# Mutating a two-helix minibinder against a Hymenobacter lipocalin-like protein

The target is a lipocalin-like domain-containing protein from Hymenobacter.

Target sequence: MTDLTSLYDVNLPALAATQLLGPWRIVQLRAAPAAEPLWGEATHLHLDADTLRLQSNDSPPLSGTWHLQRHAQLGQPFLVLHLPDGSAQALITRLRRSPDGSVRQMVLYFQSGLELQLTHP

Starting minibinder: QRRRRGRGEDEALLAALRRLLSTLKRALKRALRRDYRQREEEEGEGDEEEEEETRRQIALLWRLMMIVTRIYNRVRRQ

Predicted starting complex, target first:
Amino acid sequence: MTDLTSLYDVNLPALAATQLLGPWRIVQLRAAPAAEPLWGEATHLHLDADTLRLQSNDSPPLSGTWHLQRHAQLGQPFLVLHLPDGSAQALITRLRRSPDGSVRQMVLYFQSGLELQLTHP
Amino acid sequence: QRRRRGRGEDEALLAALRRLLSTLKRALKRALRRDYRQREEEEGEGDEEEEEETRRQIALLWRLMMIVTRIYNRVRRQ
């Protein structure tokens, strides 16, 4: 049963923030340096209208804010995340979704070298 | 009295920074296409070193683009 969904790439230049709302399960984490201990334990990223919650295995959940911004020269969207330990900017390099939106996948690259792969559900 | 930070020097710097951003953008887009292909192939034994290098390049180029953008904006405000 490997053909559950057909996923389409979302046109990132036209991405609306509402397309990112909801819970995201962190399914892969790749870190170049061990400078991201907050994200290393993270299991879920919940994005609401302008708030986020970061859920972790062995740590209390964290709350913060987020918004979508675009780089003028690159034209690609990135997330600005504000958490208690500081801010981060994560480039959205891929967003895929099923036609009905029930399945979504996203790839984020942080300036620190961290790469996250996220899925809904 | 003539100064080292004349208008012509600032314009030349901004032009150089714009060219640098364009170069970084092209390099980042190439790395993103490579990353896309590596994920699409789904090779169980994909070259892990090449995949890691691609990820490092994306993160570096993204960081550099944001740094250069900050510099560009600072020069523009002067």

The structures here are computed models, and the effect of each mutation is inferred from how confidently a structure prediction model scores the interface, not from a measurement.

1. The first mutant is K29L + I58F. In the reference, K29 on the binder's helix 1 lies against the target's loop residue L74 and hydrogen-bonds to Q76. I58, on helix 2, packs against the target's Y109. The double mutant is a far poorer predicted binder, and the reference stays. The model no longer settles on a clear way of docking, so there are no new contacts to read. Leucine cannot keep the hydrogen bond to Q76 and phenylalanine is bulkier than isoleucine; either might contribute, but the pair cannot be separated.

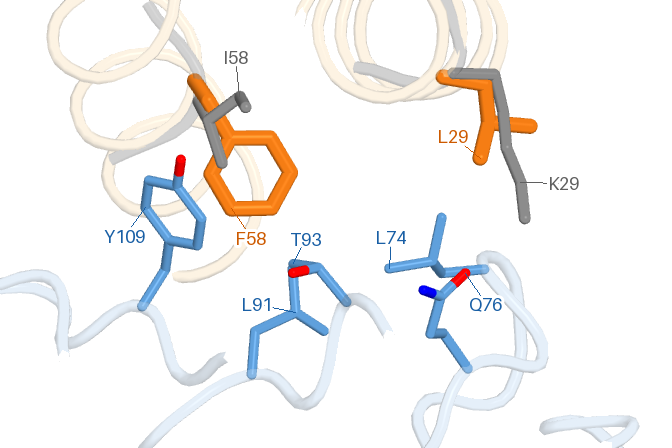
K29L and I58F laid onto the earlier pose, near target residues L74, Q76, L91, T93 and Y109, with old side chains gray, new ones orange and the target's blue. Each close-up shows one of several predicted models, with close polar atoms joined by dashes; the discussion ignores those that don't recur across predictions.

2. Next comes E40L, near the end of helix 1. E40 forms a salt bridge with R94, a strand residue of the target. Predicted affinity falls, so E40 stays. L40 hardly meets R94, and W62 of the binder also loses its side-chain hydrogen bond to the backbone of Y109. The likely reason is charge: leucine has none to offer the arginine.

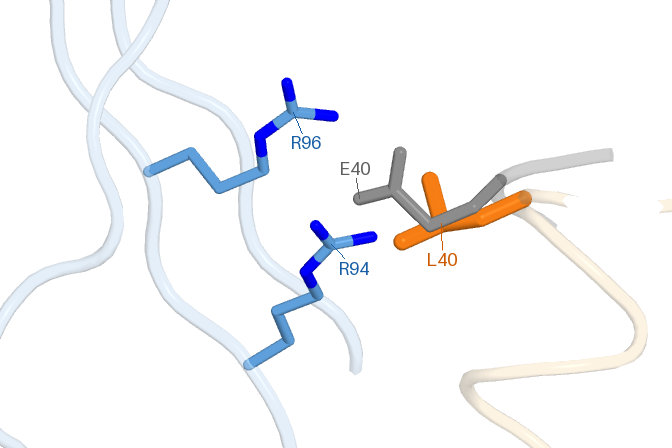
E40L beside target residues R94 and R96.

3. R63L changes a helix 2 residue that lies against Q111, in a loop of the target. The calculation strongly disfavors it, and the reference is kept. L63 makes little contact with Q111, M66 stops packing there too, and W62 loses its hydrogen bond to the backbone of Y109. A plausible reading is that a shorter, nonpolar side chain is a poor partner for a polar glutamine.

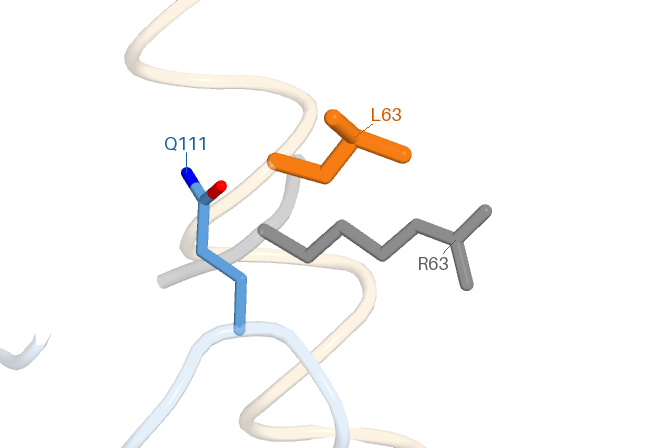
R63L beside target residue Q111.

4. L21M + R63F returns to position 63 and adds a change on helix 1, where L21 packs against the target's Q73. This mutant scores below the reference, which carries on unchanged. M21 still covers Q73, but F63 has only slight contact with Q111. As with leucine, the new side chain at 63 lacks arginine's polarity, which may be part of the cost, though L21M was not tested alone.

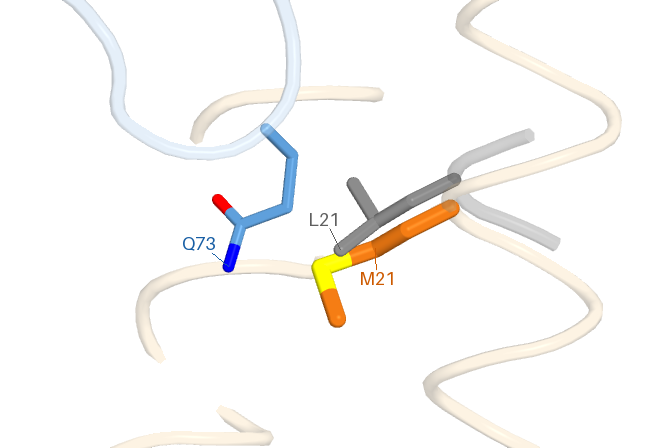
L21M beside target residue Q73.

5. T69S is a small trim on helix 2. T69 hydrogen-bonds to H71, a strand residue of the target. The prediction hardly moves, and the reference keeps its threonine. S69 holds the hydrogen bond to H71 and also rests against that residue. Both side chains carry a hydroxyl, which probably explains why so little changes.

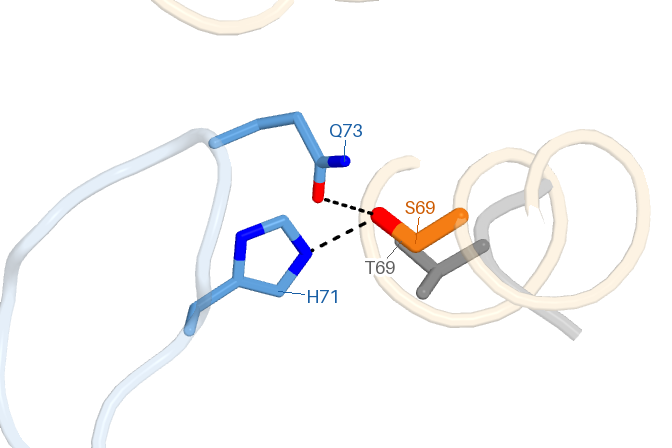
T69S beside target residues H71 and Q73.

6. L32V + Y36N alters two helix 1 positions. L32 packs on the target's T93, while Y36 hydrogen-bonds to and packs against D9 and R94. The double mutant is a better predicted binder and becomes the new reference. V32 still covers T93. N36 keeps its packing on R94 but gives up D9 and both hydrogen bonds, while the binder's L28 now reaches L91. The lost contacts do not explain a gain; perhaps two smaller side chains let the helix fit better. The two mutations cannot be credited separately.

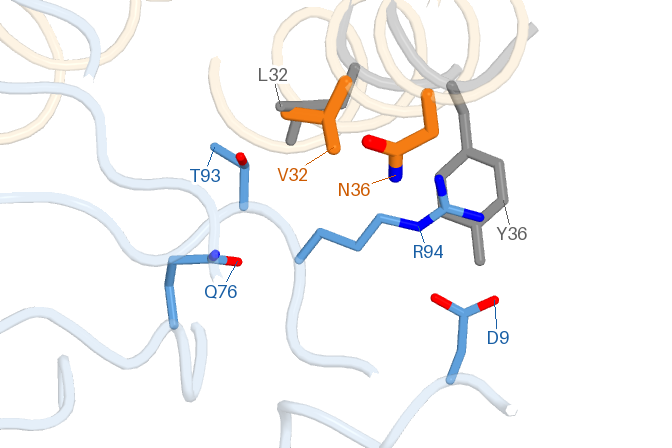
L32V and Y36N beside target residues D9, Q76, T93 and R94.

7. R39M replaces a well-connected helix 1 arginine. In the reference, R39 packs on V107 and Q117, hydrogen-bonds to Y109 and forms a salt bridge with E115, all on the target. The mutant scores about level with the reference, which is retained. M39 keeps only the V107 packing, and the binder's D35 now sits near E115, a like charge. In partial exchange, R55 packs on E115 and A59 on G113. Methionine's hydrophobic contact with V107 may offset some of the lost polar contacts.

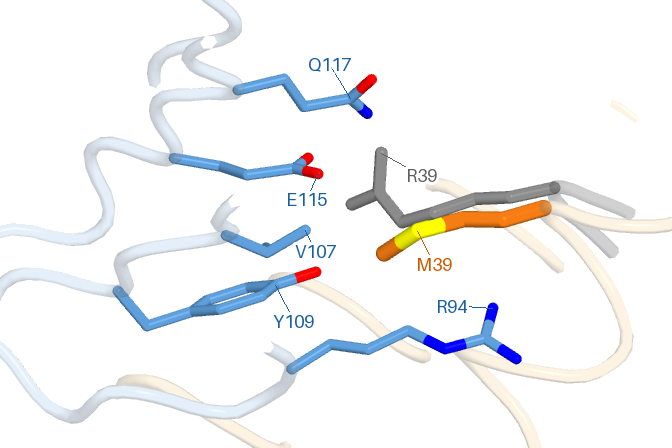
R39M beside target residues R94, V107, Y109, E115 and Q117.

8. L28R puts a charge in the middle of helix 1, where L28 packs against L91 on a target strand. The mutation is predicted to destabilize the complex severely, and L28 remains. The model finds no docking it trusts, so no new contacts can be described. A long, charged side chain is probably a poor match for hydrophobic L91.

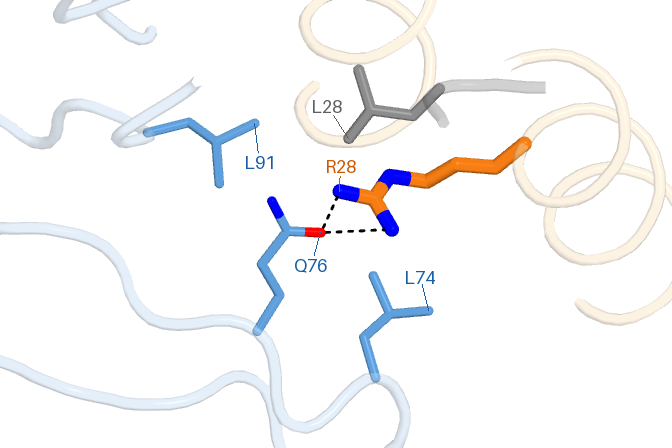
L28R beside target residues L74, Q76 and L91.

9. W62Y + Y72H changes two helix 2 aromatics. W62 packs on F78, Q89, A90, L91 and Q111 of the target, and its side chain hydrogen-bonds to the backbone of Q89. Y72 packs on Q73. Predicted affinity falls sharply, so both residues stay. Y62 touches only L91, F110 and Q111, and H72 has little contact with Q73. Elsewhere, R39 loses its hydrogen bond to Y109 and R55 its salt bridge with E115. Tyrosine is smaller than tryptophan, which may be why it covers less, but Y72H could share the blame.

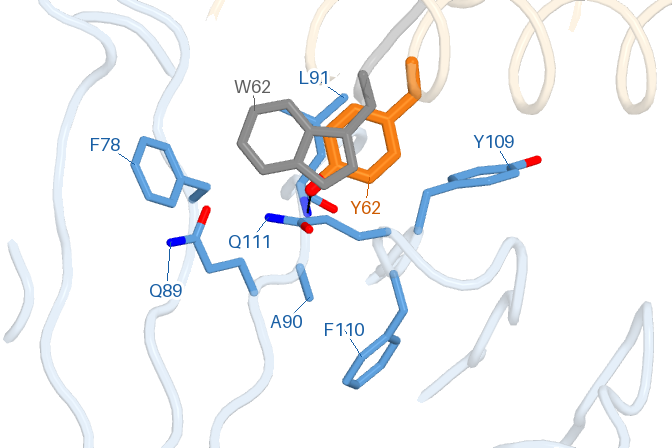
W62Y beside target residues F78, Q89, A90, L91, Y109, F110 and Q111.

10. L28Y + A59H enlarges one residue on each helix. L28 packs on L91; A59, on helix 2, only brushes the target's F110 and G113. Despite a long list of new contacts, this is a far poorer predicted binder, and the reference holds. Y28 touches Q76 and L91. H59 packs on Y109, G113 and E115, hydrogen-bonds to E115, and reaches the backbone of F110 and G113. The contacts do not account for the drop; crowding from two larger side chains is one possibility, and the pair leaves the source open.

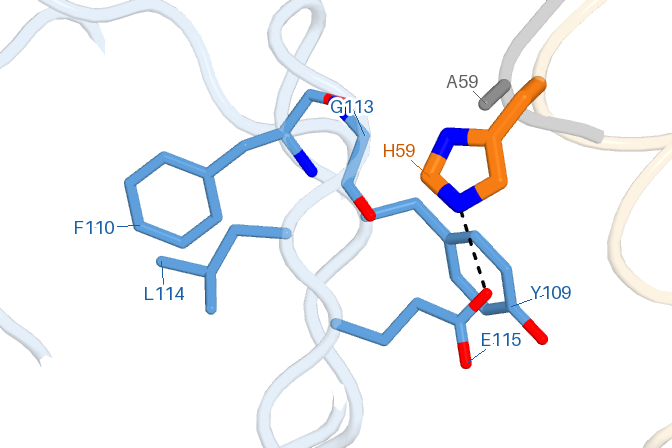
A59H beside target residues Y109, F110, G113, L114 and E115.

11. L28F tests an aromatic at position 28 alone, in place of the leucine that packs on L91. The calculation disfavors it by a wide margin, and leucine is kept. F28 packs on both Q76 and L91, R55 packs on E115, and the binder's E51 forms a salt bridge with the target's R30, although D35 now lies near the like-charged E115. Contacts alone would not predict this result. Phenylalanine's extra bulk may be hard to fit here.

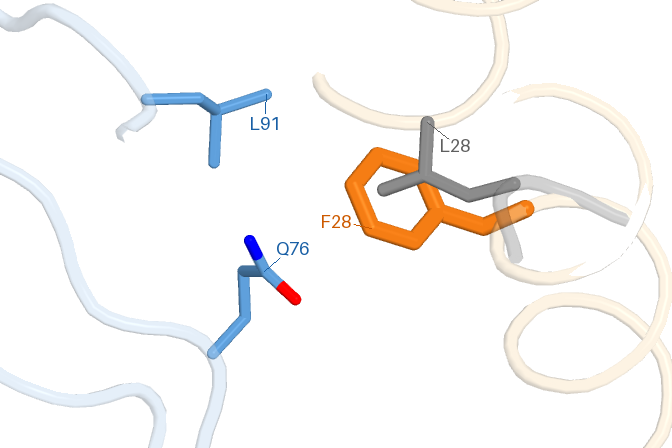
L28F beside target residues Q76 and L91.

12. T69S comes up again, now in a reference that carries V32 and N36. Here T69 both hydrogen-bonds to and packs against H71. This time the mutation is favored by the calculation, and S69 joins the reference. It hydrogen-bonds to H71 and to Q73, giving up the packing on H71. The added polar contact may help, but the same change made almost no difference in the starting design, so its value seems to depend on the surrounding sequence.

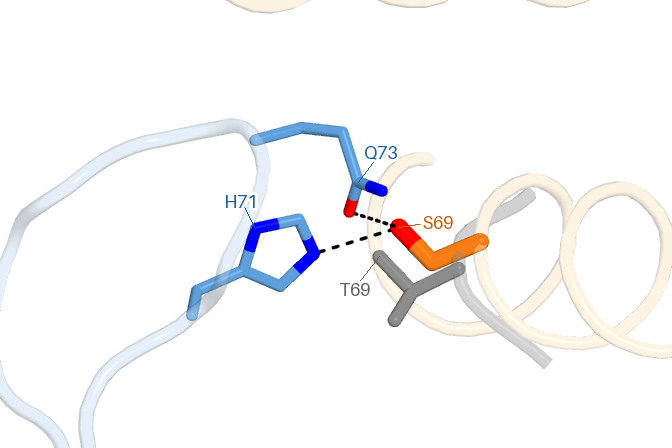
T69S beside target residues H71 and Q73 in the updated reference.

13. K29M + E40D changes two helix 1 residues. K29 packs on L74, and E40 holds the salt bridge with R94. The pair scores above the reference and replaces it. M29 packs on both L74 and Q76, D40 preserves the salt bridge, and N36 gains a side-chain hydrogen bond to the backbone of T93. Methionine's hydrophobic side chain plausibly suits L74, while aspartate keeps the negative charge facing R94. How much each mutation contributes is unknown.

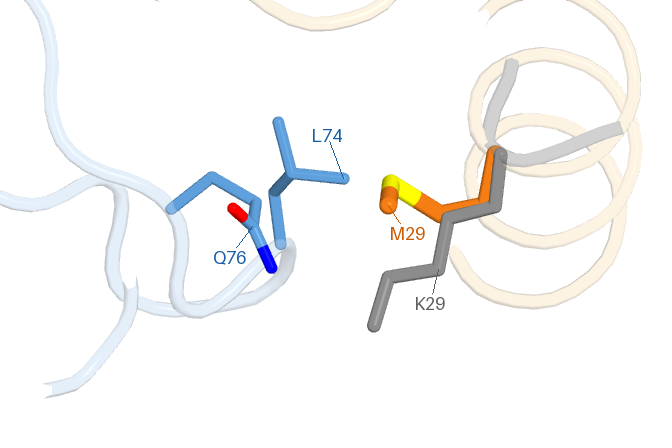
K29M beside target residues L74 and Q76.

14. D35L + M65L introduces two leucines. On helix 1, D35 hydrogen-bonds to and packs against Y109; on helix 2, M65 packs on L74. The mutant is predicted to bind much more weakly, and the reference stands. L35 has only slight contact with E115, and L65 shifts to H71. L28 and M29 lose L74, and R39 loses V107. New contacts from L21 to H71, and from K25 and W62 to the backbone of L74 and Y109, do not make up for this. Leucine cannot replace aspartate's hydrogen bond, a likely part of the cost, but M65L may matter too.

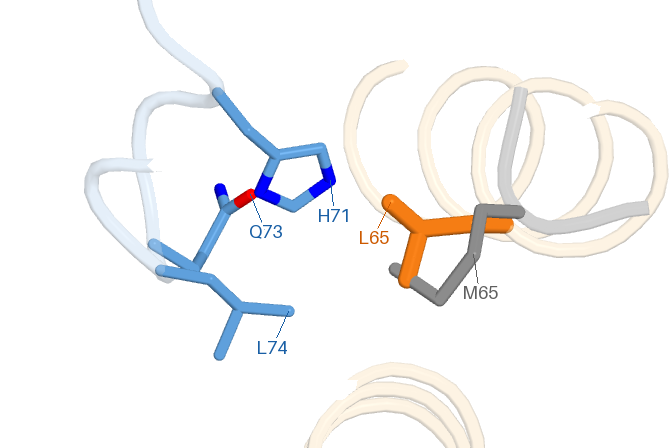
M65L beside target residues H71, Q73 and L74.

15. N36Q + A59P follows. N36 packs on R94 and hydrogen-bonds to the backbone of T93, while A59 lies at the edge of contact with Y109, F110, Q111 and G113. The double mutant is a poorer predicted binder, and the reference is unchanged. Q36 repeats both of asparagine's contacts, and P59 packs on G113. S69 also packs on H71, but W62 loses its packing and hydrogen bond at Q89, and M66 loses Q111. Proline tends to disrupt helices, so A59P is a reasonable suspect, though not an isolated one.

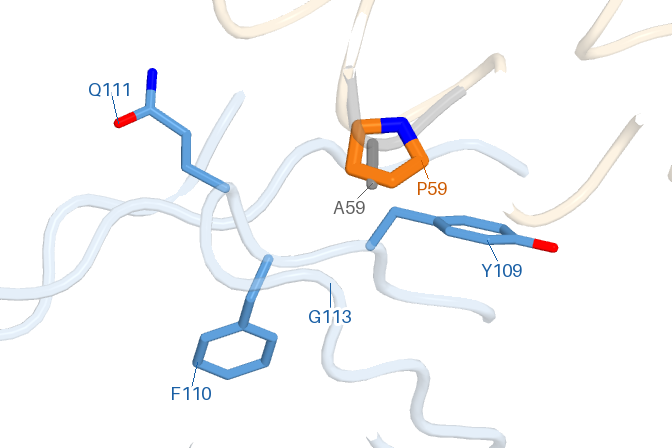
A59P beside target residues Y109, F110, Q111 and G113.

16. L14A + R39K pairs a helix 1 residue that has no lasting contact with the target and the arginine that packs on V107, hydrogen-bonds to Y109 and Q117, and forms a salt bridge with E115. The result is about even, and the reference is not replaced. K39 keeps V107 and the salt bridge and packs on Q117, but loses both hydrogen bonds. N36 also loses its bond to the T93 backbone, D35 sits near E115, and A59 packs on G113. Lysine preserves the positive charge, which probably limits the change.

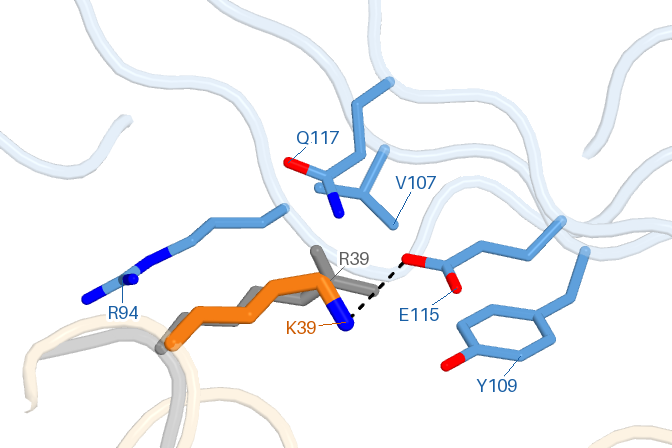
R39K beside target residues R94, V107, Y109, E115 and Q117.

The best design overall is therefore the K29M + E40D mutant, which also carries L32V, Y36N and T69S. It is a far better predicted binder than the starting design.

Final design: QRRRRGRGEDEALLAALRRLLSTLKRALMRAVRRDNRQRDEEEGEGDEEEEEETRRQIALLWRLMMIVSRIYNRVRRQ

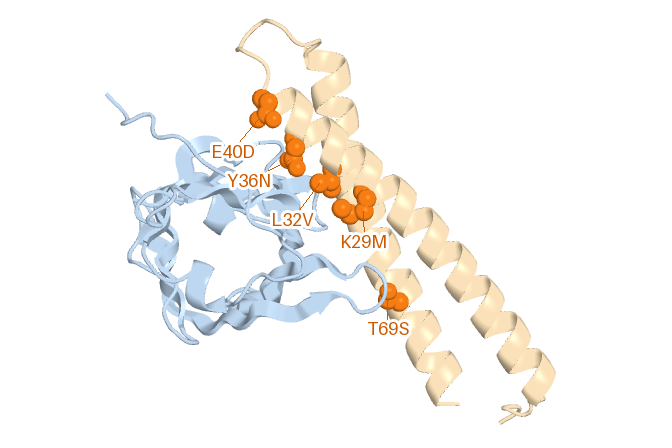
The whole final complex, with the target pale blue, the binder pale orange and the side chains that differ from the start shown as orange spheres.

What does this target want from a binder? The predictions favor a hydrophobic core with polar and charged contacts around it. At position 28, leucine beside L91 is the clearest requirement: arginine and phenylalanine each fail badly alone, and tyrosine fares no better in a pair. Tryptophan at 62 spans several target residues, and the one smaller aromatic tried there, alongside Y72H, does much worse.

Position 40 needs a negative charge for R94: leucine is disfavored, while aspartate appears in a favored pair. Position 63 favors arginine near Q111 over leucine, and probably over phenylalanine. Position 39 is more forgiving, since methionine and lysine both score close to arginine, the latter tested with L14A.

Other lessons are more tentative. Methionine at 29, valine at 32 and asparagine at 36 all arrived in favored pairs, so their separate worth is unknown. Serine at 69 helps only in the later background. Aspartate at 35 looks worth keeping for Y109, and position 59 is best left as a small alanine, since histidine and proline both appear in disfavored pairs. Above all, avoid bulk or charge at 28, and do not count contacts as proof of a better fit: several mutants gain them and are still predicted to bind less well.